Side-chain choices for a minibinder against a Neisseriales protein

The target is a CMP/dCMP-type deaminase domain-containing protein from Neisseriales: MQTAPIQARRPPFNAQMMAGALKVASAIEALTQNNFTVVSVELNTPTRPTINIQTCGNCRRMVENGEAVYFSFGRDTYFGPYRQGQFELGGCRIVWTEMGN

The starting design is an 80-residue minibinder: SLRDLIRDFRDHLRDLEDNGKELSTKEIYREINKFIEALEEKADEDEGELAQAIAERMGEDPPDNLEDLIEQVEEFEAQA

In silico complex, binder last:
């Protein structure tokens, strides 16, 4: 029979979730300072959270300057062609989506 | 073909390596973006789904040096 100390311990995943939330908060502050607009946050993988931002001219500039990469492309039946890009900030994956027209 | 595209990119990268080029992370990302744009042109062809999978795999966690980039491209070539 395995016994652990009787003291209360947080589940390990909750500790990772807390650390991820702190990364996200810091990253949002940095994104704000650089005039990015946050749309949503995905904390499913707390060691590398995903922050979705609104497409802007700075996103294209970052790709052109080798500071970001495109990683996804396709065609949505209702919205047409799309492309997604990303960069890293504060341990978070920053993602934006460009819709064609 | 997709295999030809991947092989041509690998050969390009190997030429850079053979010439002793030291590429910064920004220069590596620019090479990656050129490759992904070429993969995008294959999206409407028979191999479009594989081209998308390669782009997603490479762009999600891109290598930041030439040696790692070459290794990853060679892996994709073997799959195509």
């Amino acid at each position: 029979m395995q016994t652990a100390p009787i003291q209360a311990r947080r589940p390990p995943f909750n500790a990772q979730m807390m650390a991820g939330a702190l990364k996200v908060a810091s990253a949002i502050e940095a994104l704000t300072q650089n005039n990015f607009t946050v749309v949503s946050v995905e904390l499913n993988t707390p060691t590398r959270p995903t922050i979705n931002i609104q497409t802007c001219g700075n996103c294209r500039r970052m790709v052109e300057n080798g500071e970001a990469v495109y990683f996804s492309f396709g065609r949505d039946t209702y919205f047409g062609p799309y492309r997604q890009g990303q960069f890293e900030l504060g341990g978070c994956r920053i993602v934006w989506t460009e819709m064609g027209n | 073909s997709l295999r030809d595209l991947i092989r041509d990119f690998r050969d390009h990268l190997r030429d850079l390596e053979d010439n002793g080029k030291e590429l910064s992370t920004k220069e590596i990302y620019r090479e990656i973006n050129k490759f992904i744009e070429a993969l995008e042109e294959k999206a409407d062809e028979d191999e479009g789904e594989l081209a998308q999978a390669i782009a997603e795999r490479m762009g999600e966690d891109p290598p930041d040096n030439l040696e790692d980039l070459i290794e990853q491209v060679e892996e994709f070539e073997a799959q195509a």

The site centers on a target strand running from V69 to G74, with an accessible backbone and the aromatic residues Y70, F71 and F73. Just before it come the end of a helix, V63 to N65, and a loop, G66 to A68. The binder meets this surface with helices 2 and 3.

Every structure and effect described here is predicted, and none rests on a binding measurement. Each candidate adds mutations to the working design, meaning the best binder so far.

1. R30 in helix 2 grazes target E64, N65 and G66, and A51 in helix 3 just reaches target F73. Would R30V/A51L make the binder better? Probably not; it looks worse, and the starting design stays. The candidate cannot be placed reliably on the target, and such light original contacts do not explain the loss.

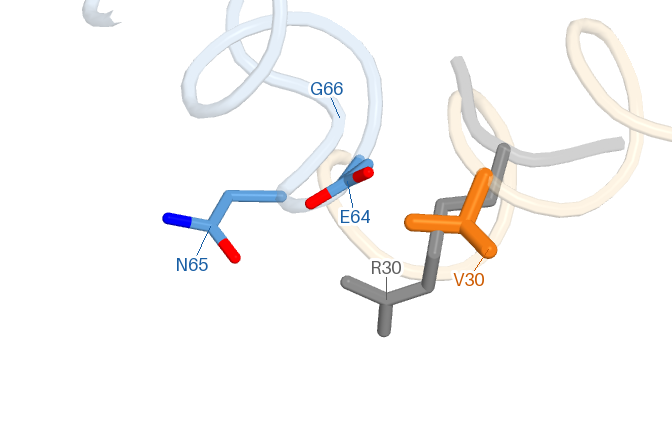
R30V beside target E64, N65 and G66, with the old side chain in gray, the new one in orange and target residues in blue. In every panel, a dashed line is a polar contact in that particular model; some don't hold up in repeat predictions, and the text doesn't count them.

2. N33 in helix 2 rests on target V63 and V69 and hydrogen-bonds to the backbone of A68 and Y70, while E56 in helix 3 bonds to target F71 and S72. Is N33I/E56L better, worse or the same for binding? Worse, by prediction, and it is dropped. No dependable complex emerges. Neither new side chain can form hydrogen bonds, which may leave polar groups on the target strand without partners.

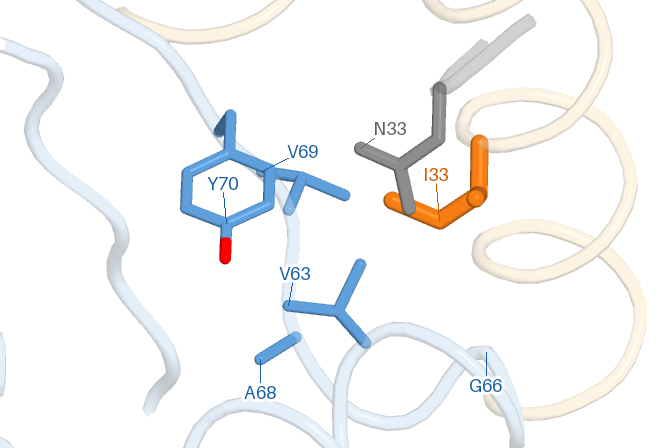
N33I with target V63, A68, V69 and Y70.

3. In helix 3, Q52 lies against target F73 and hydrogen-bonds to its backbone, and E56 engages target F71 and S72. If Q52R/E56R were made, would binding suffer? No, predicted binding improves greatly, and this becomes the working design. R52 still touches F73 but loses the hydrogen bond. R56 keeps the backbone-to-backbone bond with F71 and a bond to S72, and binder E60 gains contact with F71. That added packing or the less negative charge may help, though neither mutation is tested alone.

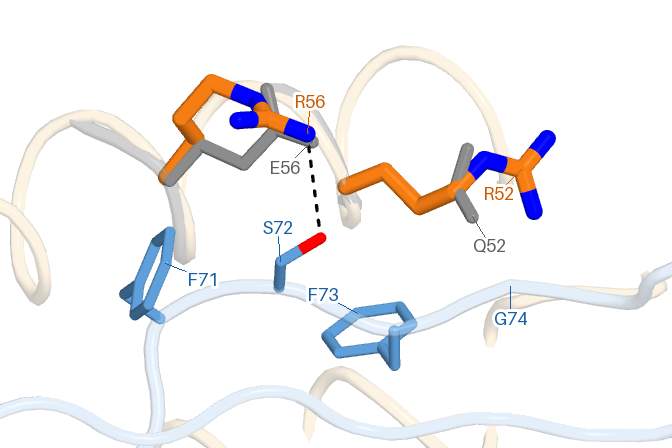
Q52R/E56R along target F71, S72, F73 and G74.

4. Along helix 2, K26 forms a salt bridge with target E67, I36 covers target Y70 and F73, and E40 touches F73 and pairs with target R83. What's the binding verdict on K26R/I36Q/E40M? Unfavorable: modelled binding is weaker, so nothing is kept. R26 preserves its salt bridge, Q36 bonds to the Y70 backbone, and M40 touches F73 without the R83 pairing. Binder R30 gains contact with target N65, but N33 trades its bond to Y70 for one to target V63, and binder L39 and A43 leave F73. Thinner cover of that ring may outweigh the gains.

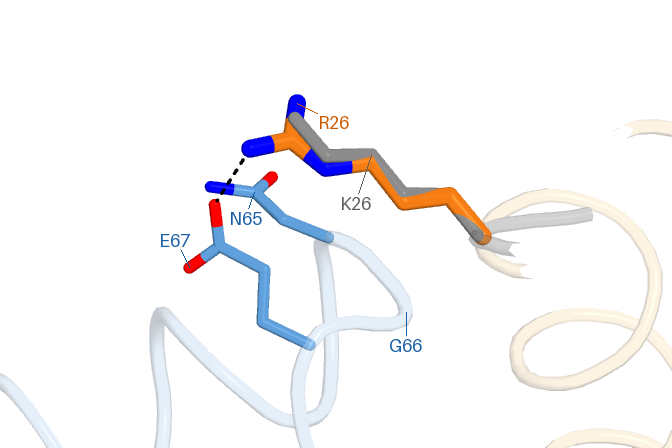
K26R near target N65, G66 and E67.

5. E40 contacts target F73 and R83, and the binder's loop residue D61 brushes target R48. Is it true, as a colleague thinks, that E40Q/D61Q binds more poorly? No, predicted binding is comparable, and the working design stands. Q40 stays on F73 without the salt bridge, and Q61 has no lasting contact. Binder E60 gains a backbone bond to target Q86, while R56 sits near the like charge of target R93. The salt bridge to R83 appears dispensable here.

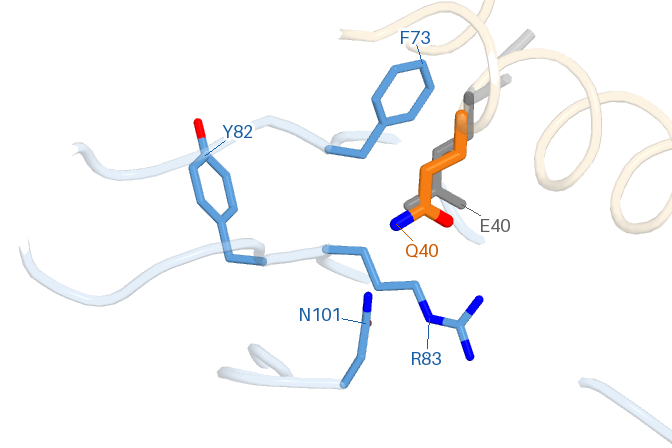
E40Q with target F73, Y82 and R83.

6. R52 leans on target F73, while M58, also in helix 3, has no regular contact with the target. Does R52Q/M58L leave binding unchanged? No, computed binding goes up, and both mutations are carried forward. Q52 recovers its hydrogen bond to the F73 backbone, and L58 stays off the target. The gain could come from that bond, from packing within the binder, or from both. Evidently the advantage over the start does not require R52.

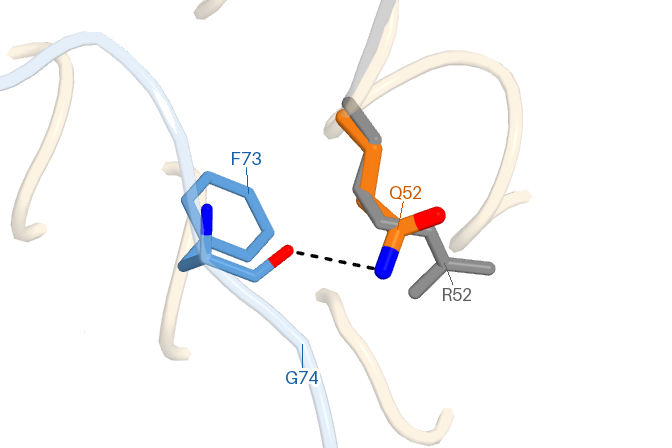
R52Q beside target F73 and G74.

7. In helix 2, Y29 lies on target G66 and V69, N33 now bonds to the target backbone at V63, A68 and Y70, and L39 meets target F73. Would Y29Q/N33L/L39F make the binder better? Probably not; it looks far worse and is set aside. Its position on the target is uncertain. Leucine cannot supply asparagine's hydrogen bonds, a plausible cause, although removing a ring at 29 and adding one at 39 may also matter.

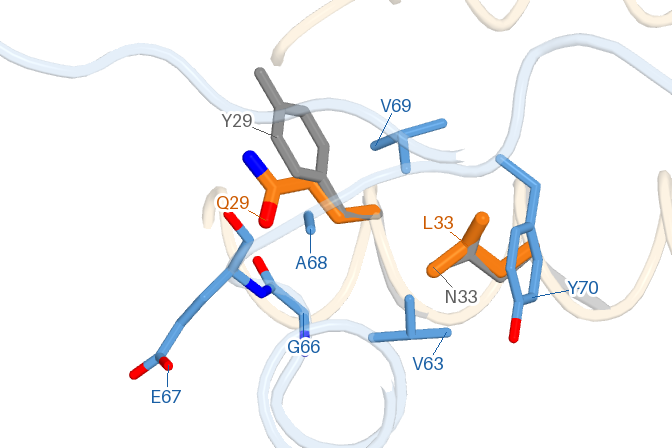
Y29Q/N33L overlaid on the earlier design's pose, with target V63 and G66 to Y70.

8. R30 rests against target E64 and N65, N33 holds the target backbone, and Q52 bonds to target F73. Is R30H/N33Y/Q52R better, worse or the same as the working design? Far worse in the prediction, so it is discarded. With no trustworthy complex to inspect, one inference is that tyrosine is too bulky for the space asparagine fills. R52 may also give up its hydrogen bond again.

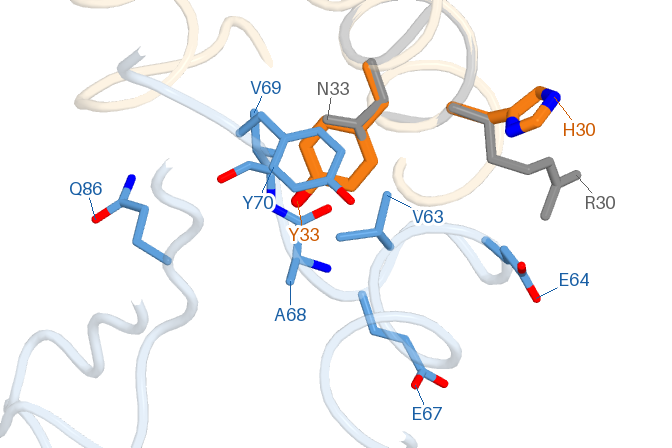
R30H/N33Y overlaid on the earlier design's pose, near target V63, E64, A68 and Y70.

9. Two small residues in helix 3 lie close to the target: A55 touches its F73, and the backbone of G59 bonds to its Q86. If A55E/G59D were made, would binding suffer? Yes, it is expected to suffer badly, and neither mutation is kept. No clear binding arrangement is found. Larger, charged side chains probably crowd this close approach, and burying them means stripping away their water.

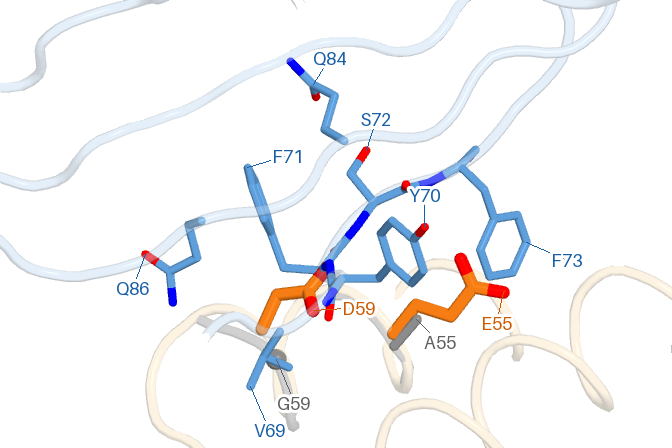
A55E/G59D overlaid on the earlier design's pose, with target F71, F73 and Q86.

10. Y29 covers target G66 and V69, and A43, late in helix 2, touches target F73. What's the binding verdict on Y29R/A43P? Unfavorable: predicted binding is much weaker, and the working design stays. R29 reaches the same two residues, while P43 loses hold of the target. Proline lacks the backbone NH that a helix uses and may distort this one, and arginine may be a poor substitute for an aromatic ring.

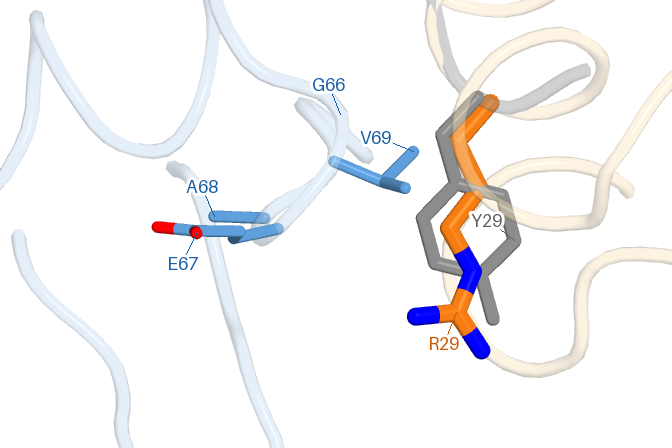
Y29R against target G66, E67, A68 and V69.

11. N33 bonds to the target backbone, and E37, a turn along helix 2, lies against target Y70. Is it true that N33H/E37I binds more poorly than the working design? Yes, much more poorly as modelled, so it is dropped. The complex is too uncertain to give contacts. Histidine can form hydrogen bonds, so position 33 may need asparagine's size and geometry as well as its polarity, though E37I could share the blame.

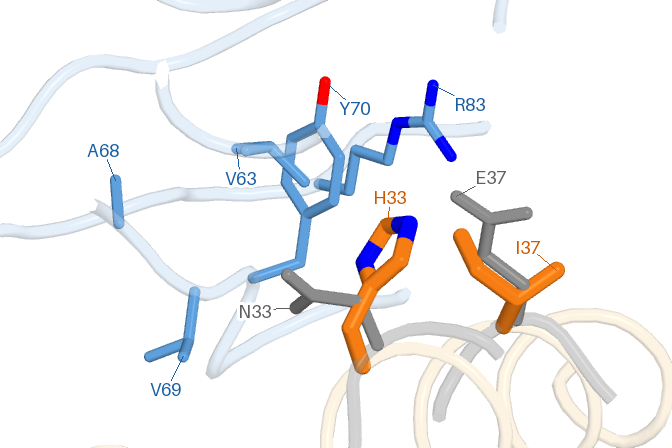
N33H/E37I with target V63, A68, Y70 and R83.

12. K26 touches target G66 and pairs with E67, while I36 spans target Y70 and F73. Does K26Q/I36V leave binding unchanged? No, predicted binding falls sharply, and the candidate is left behind. V36 still meets both rings, but Q26 retains only G66. The missing salt bridge is the likeliest reason, since glutamine offers E67 no opposite charge, but the smaller valine may contribute.

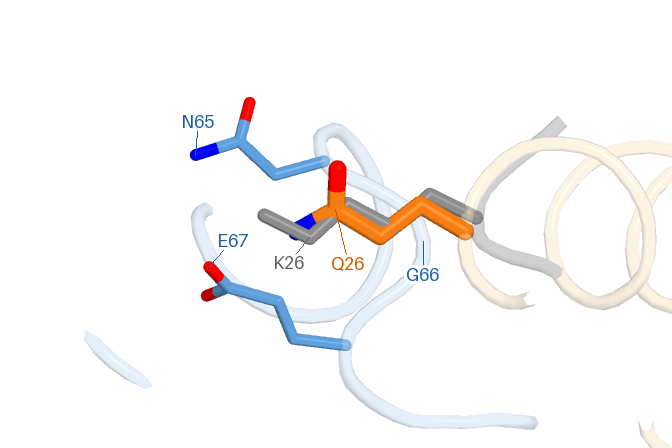
K26Q beside target N65, G66 and E67.

13. E17 in helix 1 has no stable target contact, E40 touches target F73 and pairs with R83, and A43 also meets F73. Would E17R/E40M/A43S make the binder better? Probably, yes, and all three join the working design. M40 nestles against target Y70, F73 and R83, S43 stays on F73, and R17 remains off the interface, while binder I36 loses its F73 contact. Flexible, nonpolar methionine plausibly suits these rings. However, E40M is also part of the unsuccessful fourth candidate, so the accompanying mutations seem to matter.

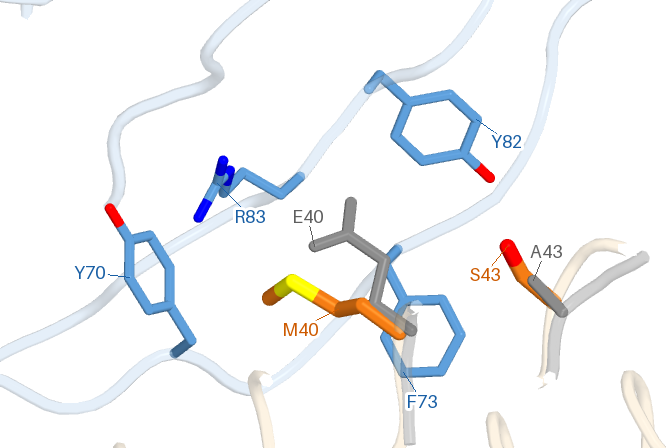
E40M/A43S with target Y70, F73, Y82 and R83.

14. K26 meets target G66 and E67, and P62, in a binder loop, skims target V69 and Q86. Is K26V/P62V better, worse or the same for binding? Far worse, as computed, and it is not kept. It settles into no convincing position. Valine cannot form the salt bridge to E67, which fits the result with K26Q, and replacing proline might also loosen the loop.

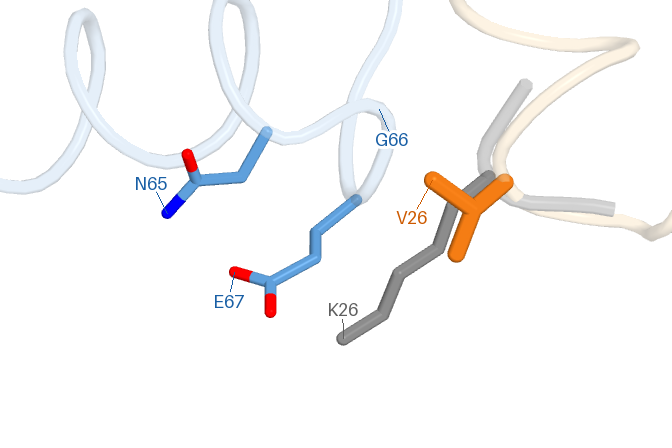
K26V near target N65, G66 and E67.

15. Y29 sits on target G66 and V69, and I36 on target Y70. If Y29F/I36L were made, would binding suffer? Yes, the predicted loss is large, and the working design stands. No reliable contacts are available to explain it. One mutation only removes a hydroxyl and the other moves a branch, suggesting that at least one of these positions is sensitive to fine detail.

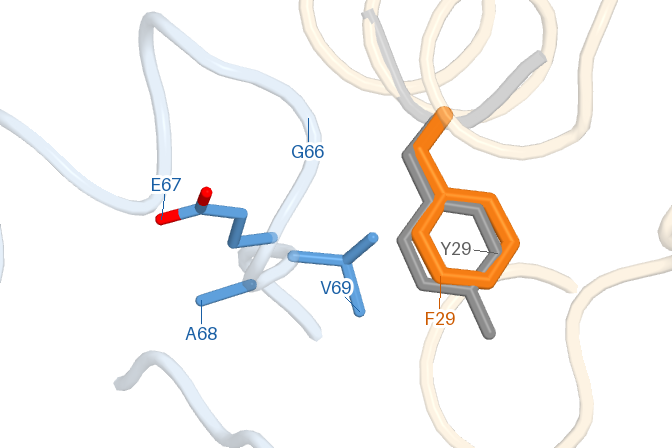
Y29F against target G66, E67, A68 and V69.

16. E37 touches target Y70, R56 bonds backbone to backbone with target F71, and E60 lies on F71 and now pairs with target R93. What's the binding verdict on E37D/R56D/E60Q? Unfavorable: much weaker binding is expected, so the mutations are discarded. The binder's placement is unresolved. Q60 cannot keep the salt bridge, and aspartate, being short and poorly suited to helices, may weaken both packing at 37 and backbone alignment at 56.

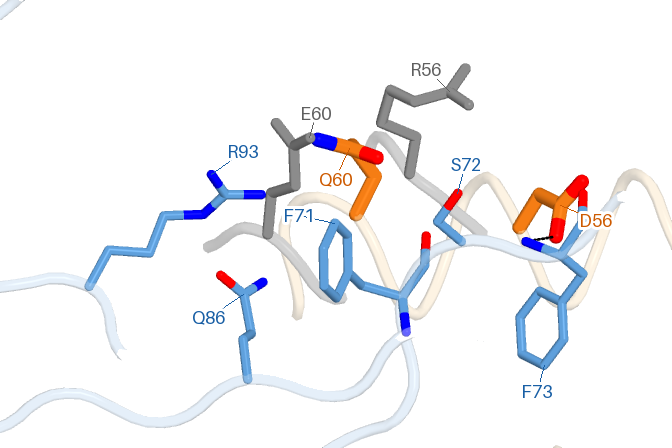
R56D/E60Q with target F71, S72, Q86 and R93.

17. Q52 hydrogen-bonds to the backbone of target F73, and E60 engages target F71 and R93. Is it true that Q52F/E60V binds more poorly? Yes, by a wide predicted margin, and the working design is retained. No credible complex results. The likely cost is that two nonpolar side chains can supply neither the hydrogen bond nor the salt bridge.

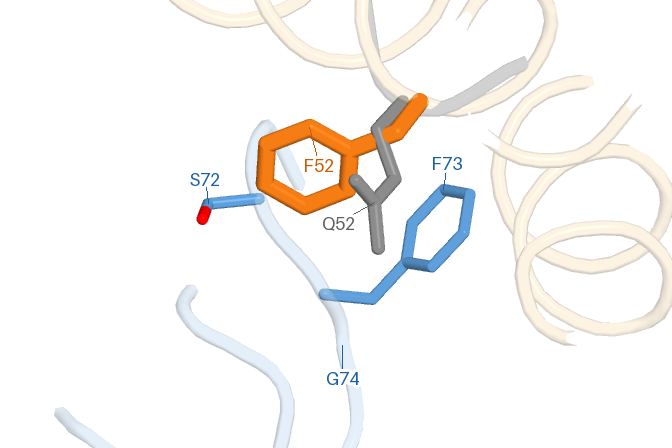
Q52F overlaid on the earlier design's pose, beside target S72, F73 and G74.

The best design overall is candidate 13, which carries E17R/E40M/A43S/E56R/M58L relative to the start. Its interface is modelled with confidence, and it is predicted to bind far better than the starting design.

Its sequence is: SLRDLIRDFRDHLRDLRDNGKELSTKEIYREINKFIEALMEKSDEDEGELAQAIARRLGEDPPDNLEDLIEQVEEFEAQA

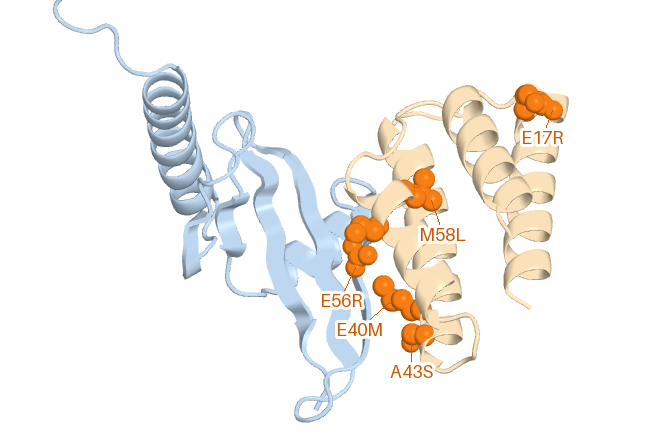
The whole final complex, with the target in pale blue, the binder in pale orange and side chains that differ from the start as orange spheres.

The predictions favor a binder that satisfies the target's exposed backbone. Asparagine at 33 bonds to target V63, A68 and Y70, glutamine at 52 bonds to target F73, and the binder's own backbone at R56 and G59 bonds to target F71 and Q86. Opposite charges flank these bonds: binder K26 with target E67, binder E60 with target R93, and binder D44, never varied, with target R75.

For packing, they favor tyrosine at 29 over target G66 and V69, binder I36 and E37 against target Y70, and binder L39 and M40 around target F73, with small side chains at 43 and 55. Binder R17 and L58 accompany gains without any steady target contact.

They disfavor nonpolar or bulky replacements for binder N33, uncharged residues at 26 or 60, acids at 55, 56 and 59, proline in helix 2, and even conservative changes to Y29 and I36. Because every candidate combines mutations, each single-position preference is an inference, firmest where different replacements all fare poorly, as at 29, 33 and 36.